Biochemist: The target is a recombinase family protein from Vibrio, possibly a single domain of it: MQYGYLVLDNDDGMQRQALEEYGCDEVIEGDSVALAVQKLEPGDLLIVWRMDKLANDVPGVKQVIDDVIQAGANVLSLNERFNSTTADIELLDKIMDTISFNGSDYS

The starting nanobody, numbered sequentially, is: QVQLVESGGGSVQAGGSLRLSCAASGYTDSILAMAWFRQAPGKGDERVAVILISFRLTNYADSVKGRFTISQDNAKNTVYLQMNSLKPEDTALYYCASVSEDEEGELIRNWGQGTQVTVSS

The two are predicted to dock like this:
């Protein structure tokens, strides 16, 4: 199943258009990304227009992606062309580790 | 290599606003993230704000959430820190950092010289 997730805010029309053009099987609107993640089964795909529709900040986005992977599914963000099946997750983790200068355990 | 130059620091009364700029030059296509840090006397460095360039994601220290906003100029390799509702405890040397990728794929940190912000009560 390909699930689109849409957050109700000022750009919900643009989100809907992007998800429709992609051709999601179902679009889940505005309740909570956690409820969308709960529907995911192995092999499913969660699709958003932009990365910032998953959460409000970097730690939040990373937690959502980790939860999706834990469910055996993957994340696609259309605007940034982010895909959790590629090295994009590893790059995100490396960036966050590198900018954590206080007591960074990079050794 | 990437070079970083901060500007916009100065003195302001509590409750005031300042906007800092960090201009990147050199091999800027390799920049993946930019951040603002601050160092106050007698304290360790604090990461104030981060922007992930390609992912359009931000992160803020709890002490500045709702008051500070990091942004970028997509036409130029410049990031800004808009600081509103400034408090005396925001007094610090503010400096920017970048994370870039070298030819071998290793992540490299670069630092600016910093710009002083002083907030009077």

Structural biologist: All structures and outcomes here are computed, not measured, with each effect judged by comparing modelled interfaces.

Biochemist: What does T58W do in the binder's CDR2?

Structural biologist: Thr58 makes a backbone-to-backbone hydrogen bond with the target's Val58. Predicted binding is essentially unchanged. Tryptophan only grazes target Asp52, Asp57 and Val58, so its large ring seems to find little to grip. The starting design remains the parent.

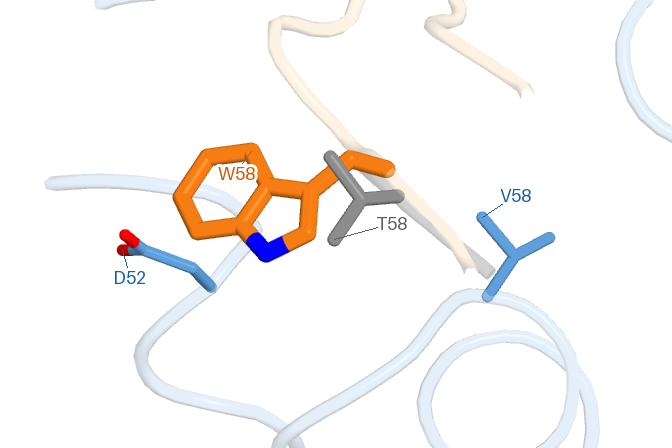
T58W beside target Asp52 and Val58, with the old side chain gray, the new one orange and target residues blue. Only one of the repeated predictions is pictured each time, with dashes for its possible hydrogen bonds; the discussion ignores those that don't recur across predictions.

Biochemist: And N59T, next door?

Structural biologist: Asn59 rests against target Pro59. The edit is predicted to improve binding. Threonine lies against target Val58 instead, where its methyl group probably suits the nonpolar surface. Binder Arg56 also loses a close approach to the like-charged target Arg50. This becomes the parent.

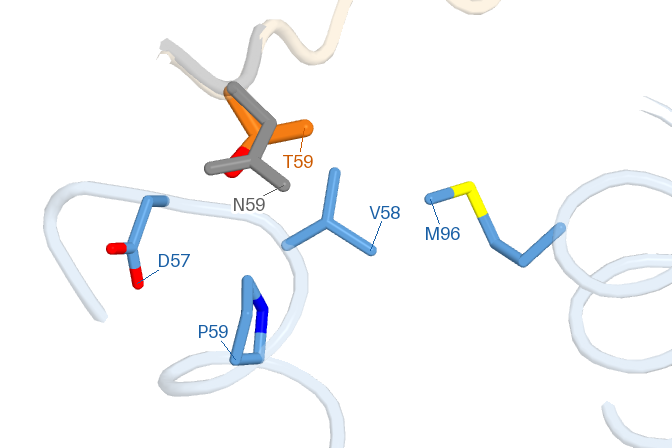
N59T with target Asp57, Val58, Pro59 and Met96.

Biochemist: What about T58M?

Structural biologist: In this parent, Thr58 only brushes target Asn56, Asp57 and Val58. Methionine brings a predicted loss, although its backbone hydrogen-bonds to target Val58. The contacts don't explain the result.

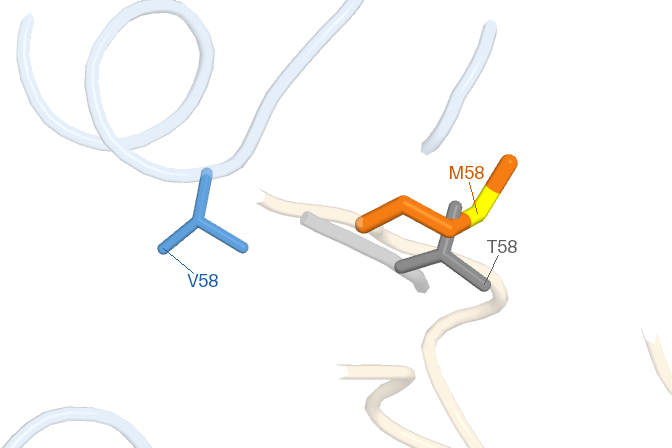
T58M with target Val58.

Biochemist: How does L52F fare in CDR2?

Structural biologist: Leu52 sits against target Met96. The variant is predicted to bind far worse, and the model cannot place it reliably. A rigid ring may fit poorly where leucine sits.

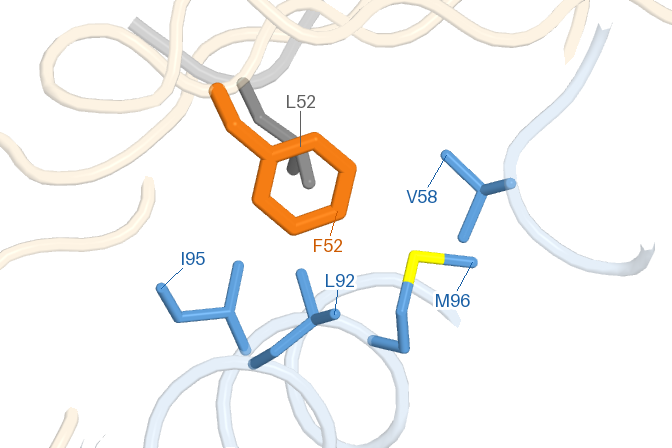
L52F with target Val58, Leu92, Ile95 and Met96.

Biochemist: And V99I in CDR3?

Structural biologist: The binder's Val99 contacts target Thr98 and Ile99. The edit is predicted to impair binding. Isoleucine keeps those partners, but binder Ala35 loses contact with target Ile99, so the extra carbon may push the surfaces apart.

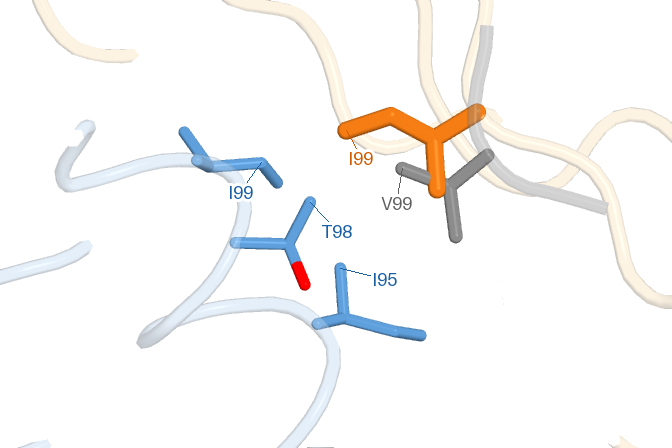
V99I with target Ile95, Thr98 and Ile99.

Biochemist: What happens with L52W?

Structural biologist: It replaces the leucine lying against target Met96. The predicted loss is large, with no trustworthy binding arrangement. As with phenylalanine, I suspect the ring is too bulky.

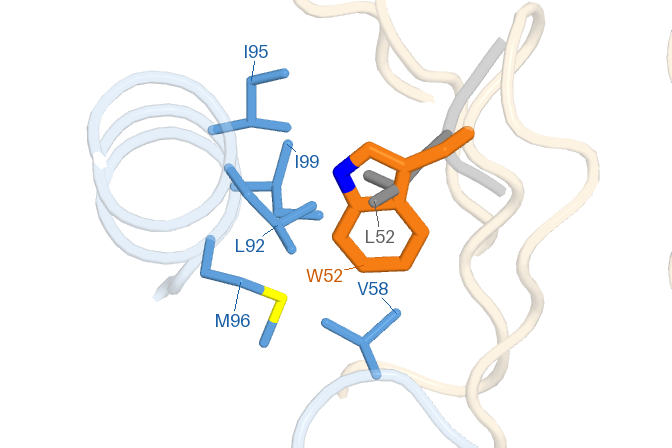
L52W with target Val58, Leu92, Ile95, Met96 and Ile99.

Biochemist: And V50K, also in CDR2?

Structural biologist: Val50 leans on target Ile99. Lysine is predicted to diminish binding sharply, and the complex becomes uncertain. Burying a charge against that hydrophobic side chain is probably costly.

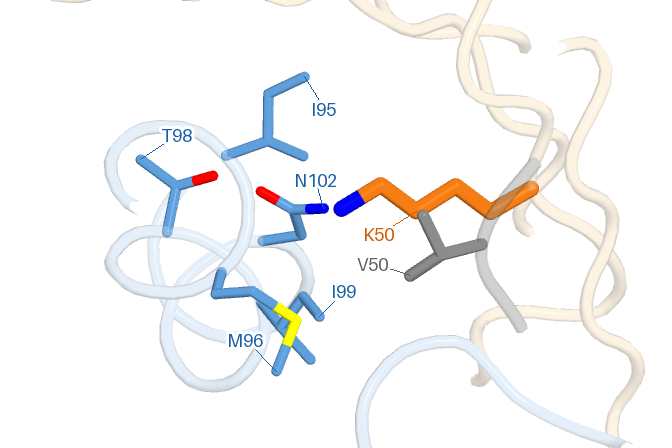
V50K with target Ile95, Met96, Thr98, Ile99 and Asn102.

Biochemist: What does R56V do in that loop?

Structural biologist: Arg56 lightly touches target Asn79 and Glu80. This variant is predicted to bind worse. Valine only skims Glu80, and may lack the reach and polarity that suit these neighbors.

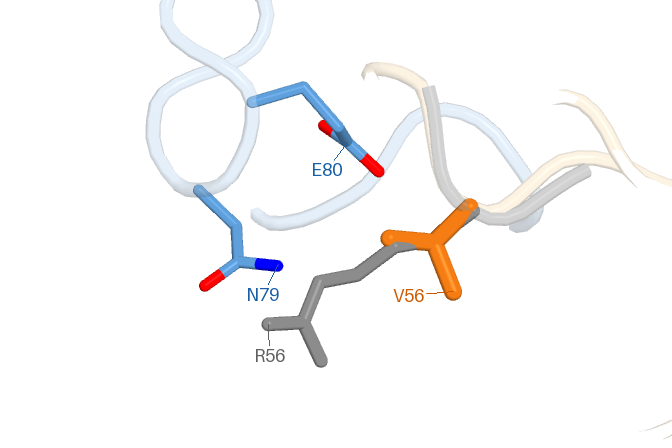
R56V with target Asn79 and Glu80.

Biochemist: How about R109Y in CDR3?

Structural biologist: Arg109 lies against target Thr98 and hydrogen-bonds to the backbone of Thr98 and Ser100. There is a large predicted loss, and no dependable placement of the binder. Tyrosine probably cannot reproduce the way arginine donates hydrogen bonds to backbone carbonyls at the end of this helix.

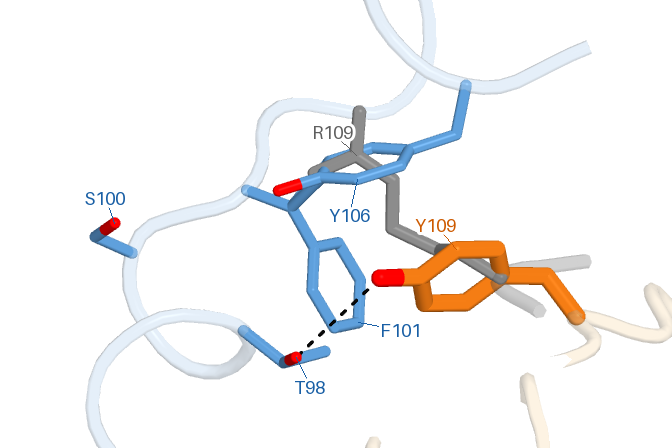
R109Y with target Thr98, Ser100, Phe101 and Tyr106.

Biochemist: And A33R in CDR1?

Structural biologist: Ala33 makes only faint contact with target Ile95. Arginine is predicted to impair binding severely, leaving the docking in doubt. A long, charged side chain likely has no room by that nonpolar helix face.

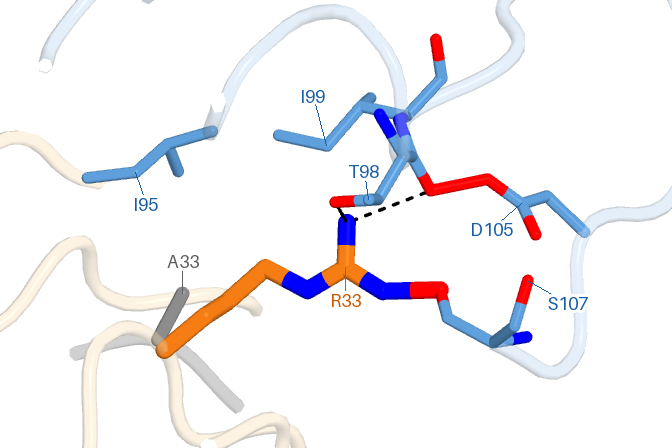
A33R with target Ile95, Thr98, Ile99, Asp105 and Ser107.

Biochemist: What about its neighbor, with L32H?

Structural biologist: Leu32 also meets target Ile95. Histidine gives a predicted gain. It covers both Leu91 and Ile95 of the target, while binder Phe55 picks up target Met51 and Ile95. That wider packing may outweigh binder Leu107 leaving target Thr98, and binder Arg56 nearing target Arg50 again. The parent now carries N59T/L32H.

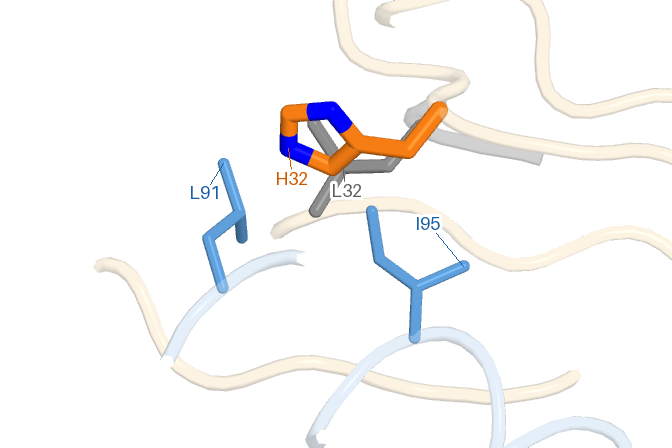
L32H with target Leu91 and Ile95.

Biochemist: How does L52Y do on that parent?

Structural biologist: Leu52 now touches target Val58 and Met96. Tyrosine is predicted to diminish binding. It adds target Ile95 and Ile99, and binder Arg56 moves from target Arg50 to Asn79. However, binder Thr58 loses its backbone hydrogen bond to target Val58, and Thr59 loses its packing there. The ring appears to win contacts by dislodging the rest of CDR2.

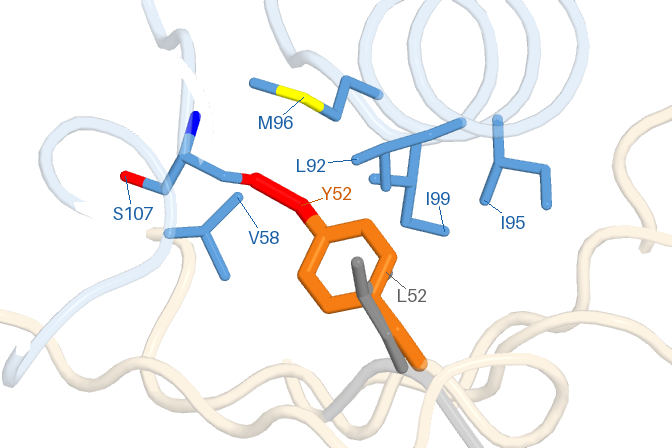
L52Y with target Val58, Leu92, Ile95, Met96, Ile99 and Ser107.

Biochemist: And F55V in CDR2?

Structural biologist: Phe55 nestles among target Met51, Phe82, Leu91, Leu92 and Ile95. The variant is predicted to bind much worse, with no convincing model of the complex. Valine is presumably too small to fill that hydrophobic pocket.

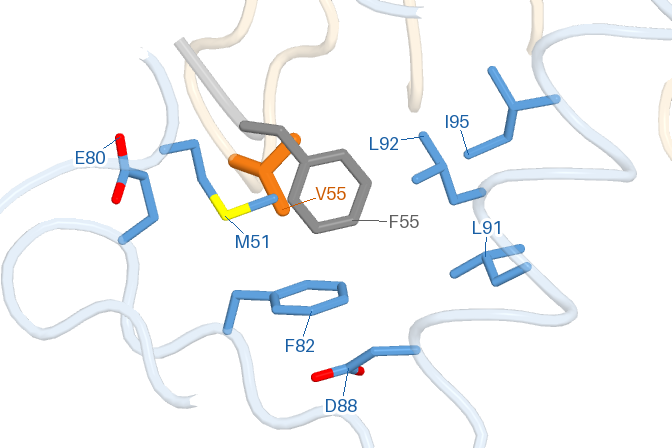
F55V with target Met51, Glu80, Phe82, Asp88, Leu91, Leu92 and Ile95.

Biochemist: What does L52F do with His32 in place?

Structural biologist: Leucine starts against target Val58 and Met96, and the predicted loss is again large. Phenylalanine keeps both and adds target Leu92 and Ile95, but binder Thr58 loses its backbone bond to target Val58. This too suggests crowding, though the contacts don't explain why it fares worse than tyrosine.

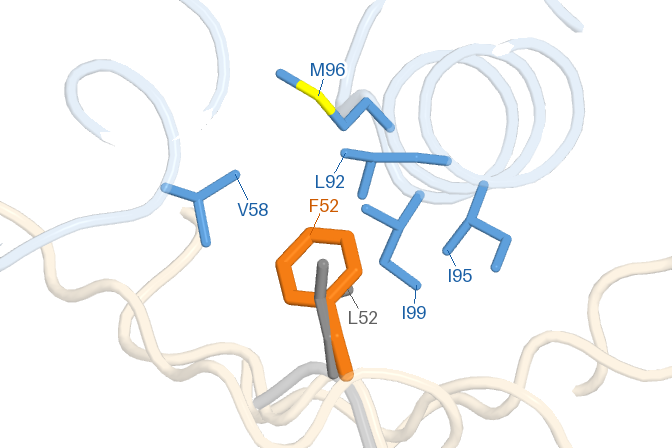
L52F with target Val58, Leu92, Ile95, Met96 and Ile99.

Biochemist: And I108S in CDR3?

Structural biologist: Ile108 hardly reaches target Thr98. Predicted binding stays about level. Serine is just as peripheral, so this side chain probably contributes little to the interface. The parent stays as it is.

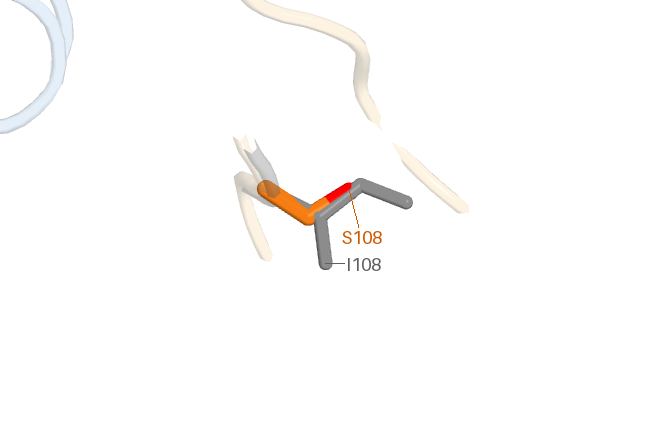
I108S, with no target residue close enough to be drawn.

Biochemist: What about R56I?

Structural biologist: Here Arg56 rests on target Glu80, close to the like-charged target Arg50. The edit is predicted to impair binding. Isoleucine keeps the Glu80 contact and removes the repulsion, but binder Phe55 loses target Met51. As with valine, a branched hydrophobic residue seems a poor match for this polar edge.

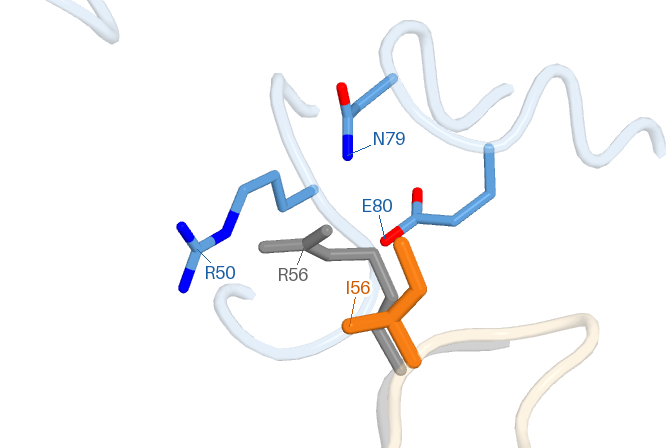
R56I with target Arg50, Asn79 and Glu80.

Biochemist: And S54R in CDR2?

Structural biologist: Ser54 just grazes target Glu80. Arginine is predicted to boost binding greatly. It hydrogen-bonds to the backbone of target Glu80 and Arg81 and forms a salt bridge with target Asp88. Its length likely brings these partners within reach, more than compensating for binder Phe55 losing target Ile95 and binder Leu57 losing target Val58. The parent becomes N59T/L32H/S54R.

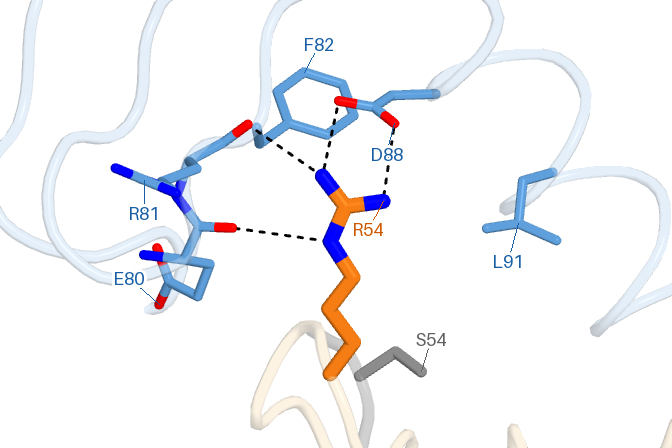
S54R with target Glu80, Arg81, Phe82, Asp88 and Leu91.

Biochemist: How does L52F behave alongside Arg54?

Structural biologist: Leu52 still contacts target Val58 and Met96. Once more, the variant is predicted to bind far worse. The ring adds target Leu92 and Ile95, and binder Leu57 regains target Val58, yet the backbone bond from binder Thr58 breaks. The fit of the loop seems to matter more than extra hydrophobic contact.

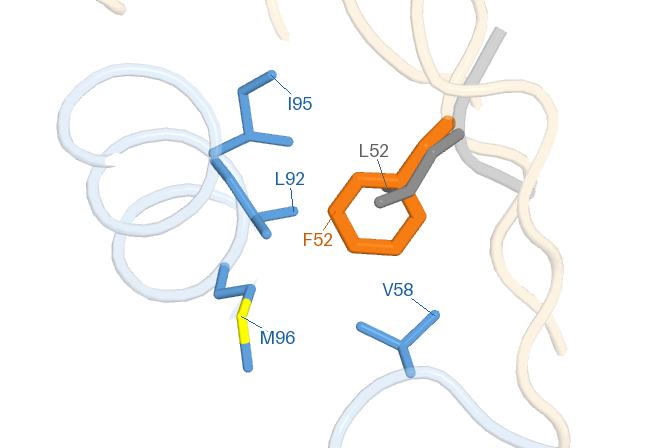
L52F with target Val58, Leu92, Ile95 and Met96.

Biochemist: And L107S in CDR3?

Structural biologist: Leu107 spans target Lys94, Ile95 and Thr98. Serine causes a large predicted loss. It retains only Lys94, while binder Arg47 loses its hydrogen bond to target Ser100 and binder Leu52 shifts from target Met96 to Ile95. A new salt bridge from binder Glu101 to target Lys94 apparently cannot replace leucine's cover of the helix.

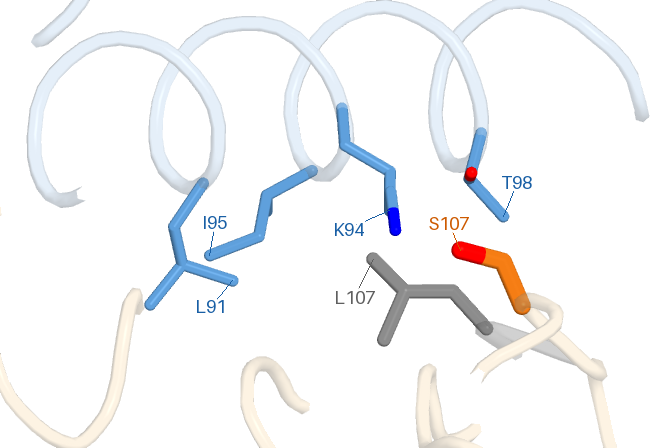
L107S with target Leu91, Lys94, Ile95 and Thr98.

Biochemist: Which design comes out best overall?

Structural biologist: L32H/S54R/N59T, which has a confidently modelled interface and is predicted to bind far better than the start: QVQLVESGGGSVQAGGSLRLSCAASGYTDSIHAMAWFRQAPGKGDERVAVILIRFRLTTYADSVKGRFTISQDNAKNTVYLQMNSLKPEDTALYYCASVSEDEEGELIRNWGQGTQVTVSS

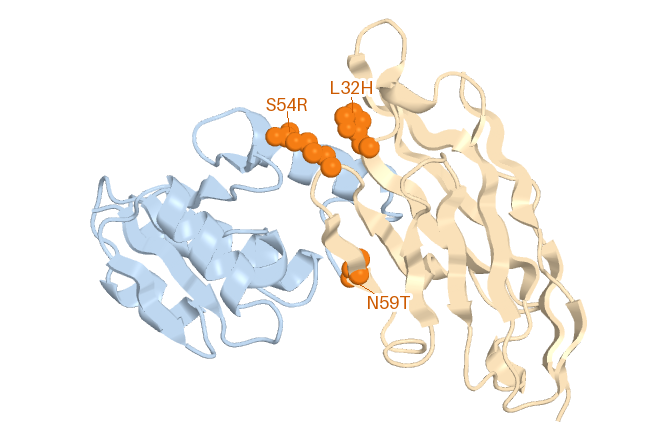
The final complex, with the target pale blue, the binder pale orange and side chains that differ from the start as orange spheres.

Biochemist: So what does this target want from a binder?

Structural biologist: The predictions favor closely fitted cover of the target's helical surface from Leu91 to Ile99. On the binder, that means a large aromatic at 55, leucine at 52 and 107, compact residues like Ala33, Val50 and Val99, and histidine at 32. Binder Leu57 and Thr59 extend the packing to target Met51, Val61 and Val58, beside the backbone bond from binder Thr58. Framework Phe37 meets target Ile99 and Phe101, though no variant tests it or Leu57.

Around that core, the predictions favor arginines with polar partners: binder Arg54 for target Asp88 and the nearby backbone, Arg109 for the backbone of target Thr98, and Arg56 for target Asn79. The untested framework Arg47 also bonds to target Ser100. Binder position 108 tolerates serine, while larger residues at 58 offer no predicted gain.

They argue against rings at binder positions 52 and 109, long charged side chains at 33 and 50, extra bulk at 99, branched hydrophobic residues at 56, and shrinking 55 or 107.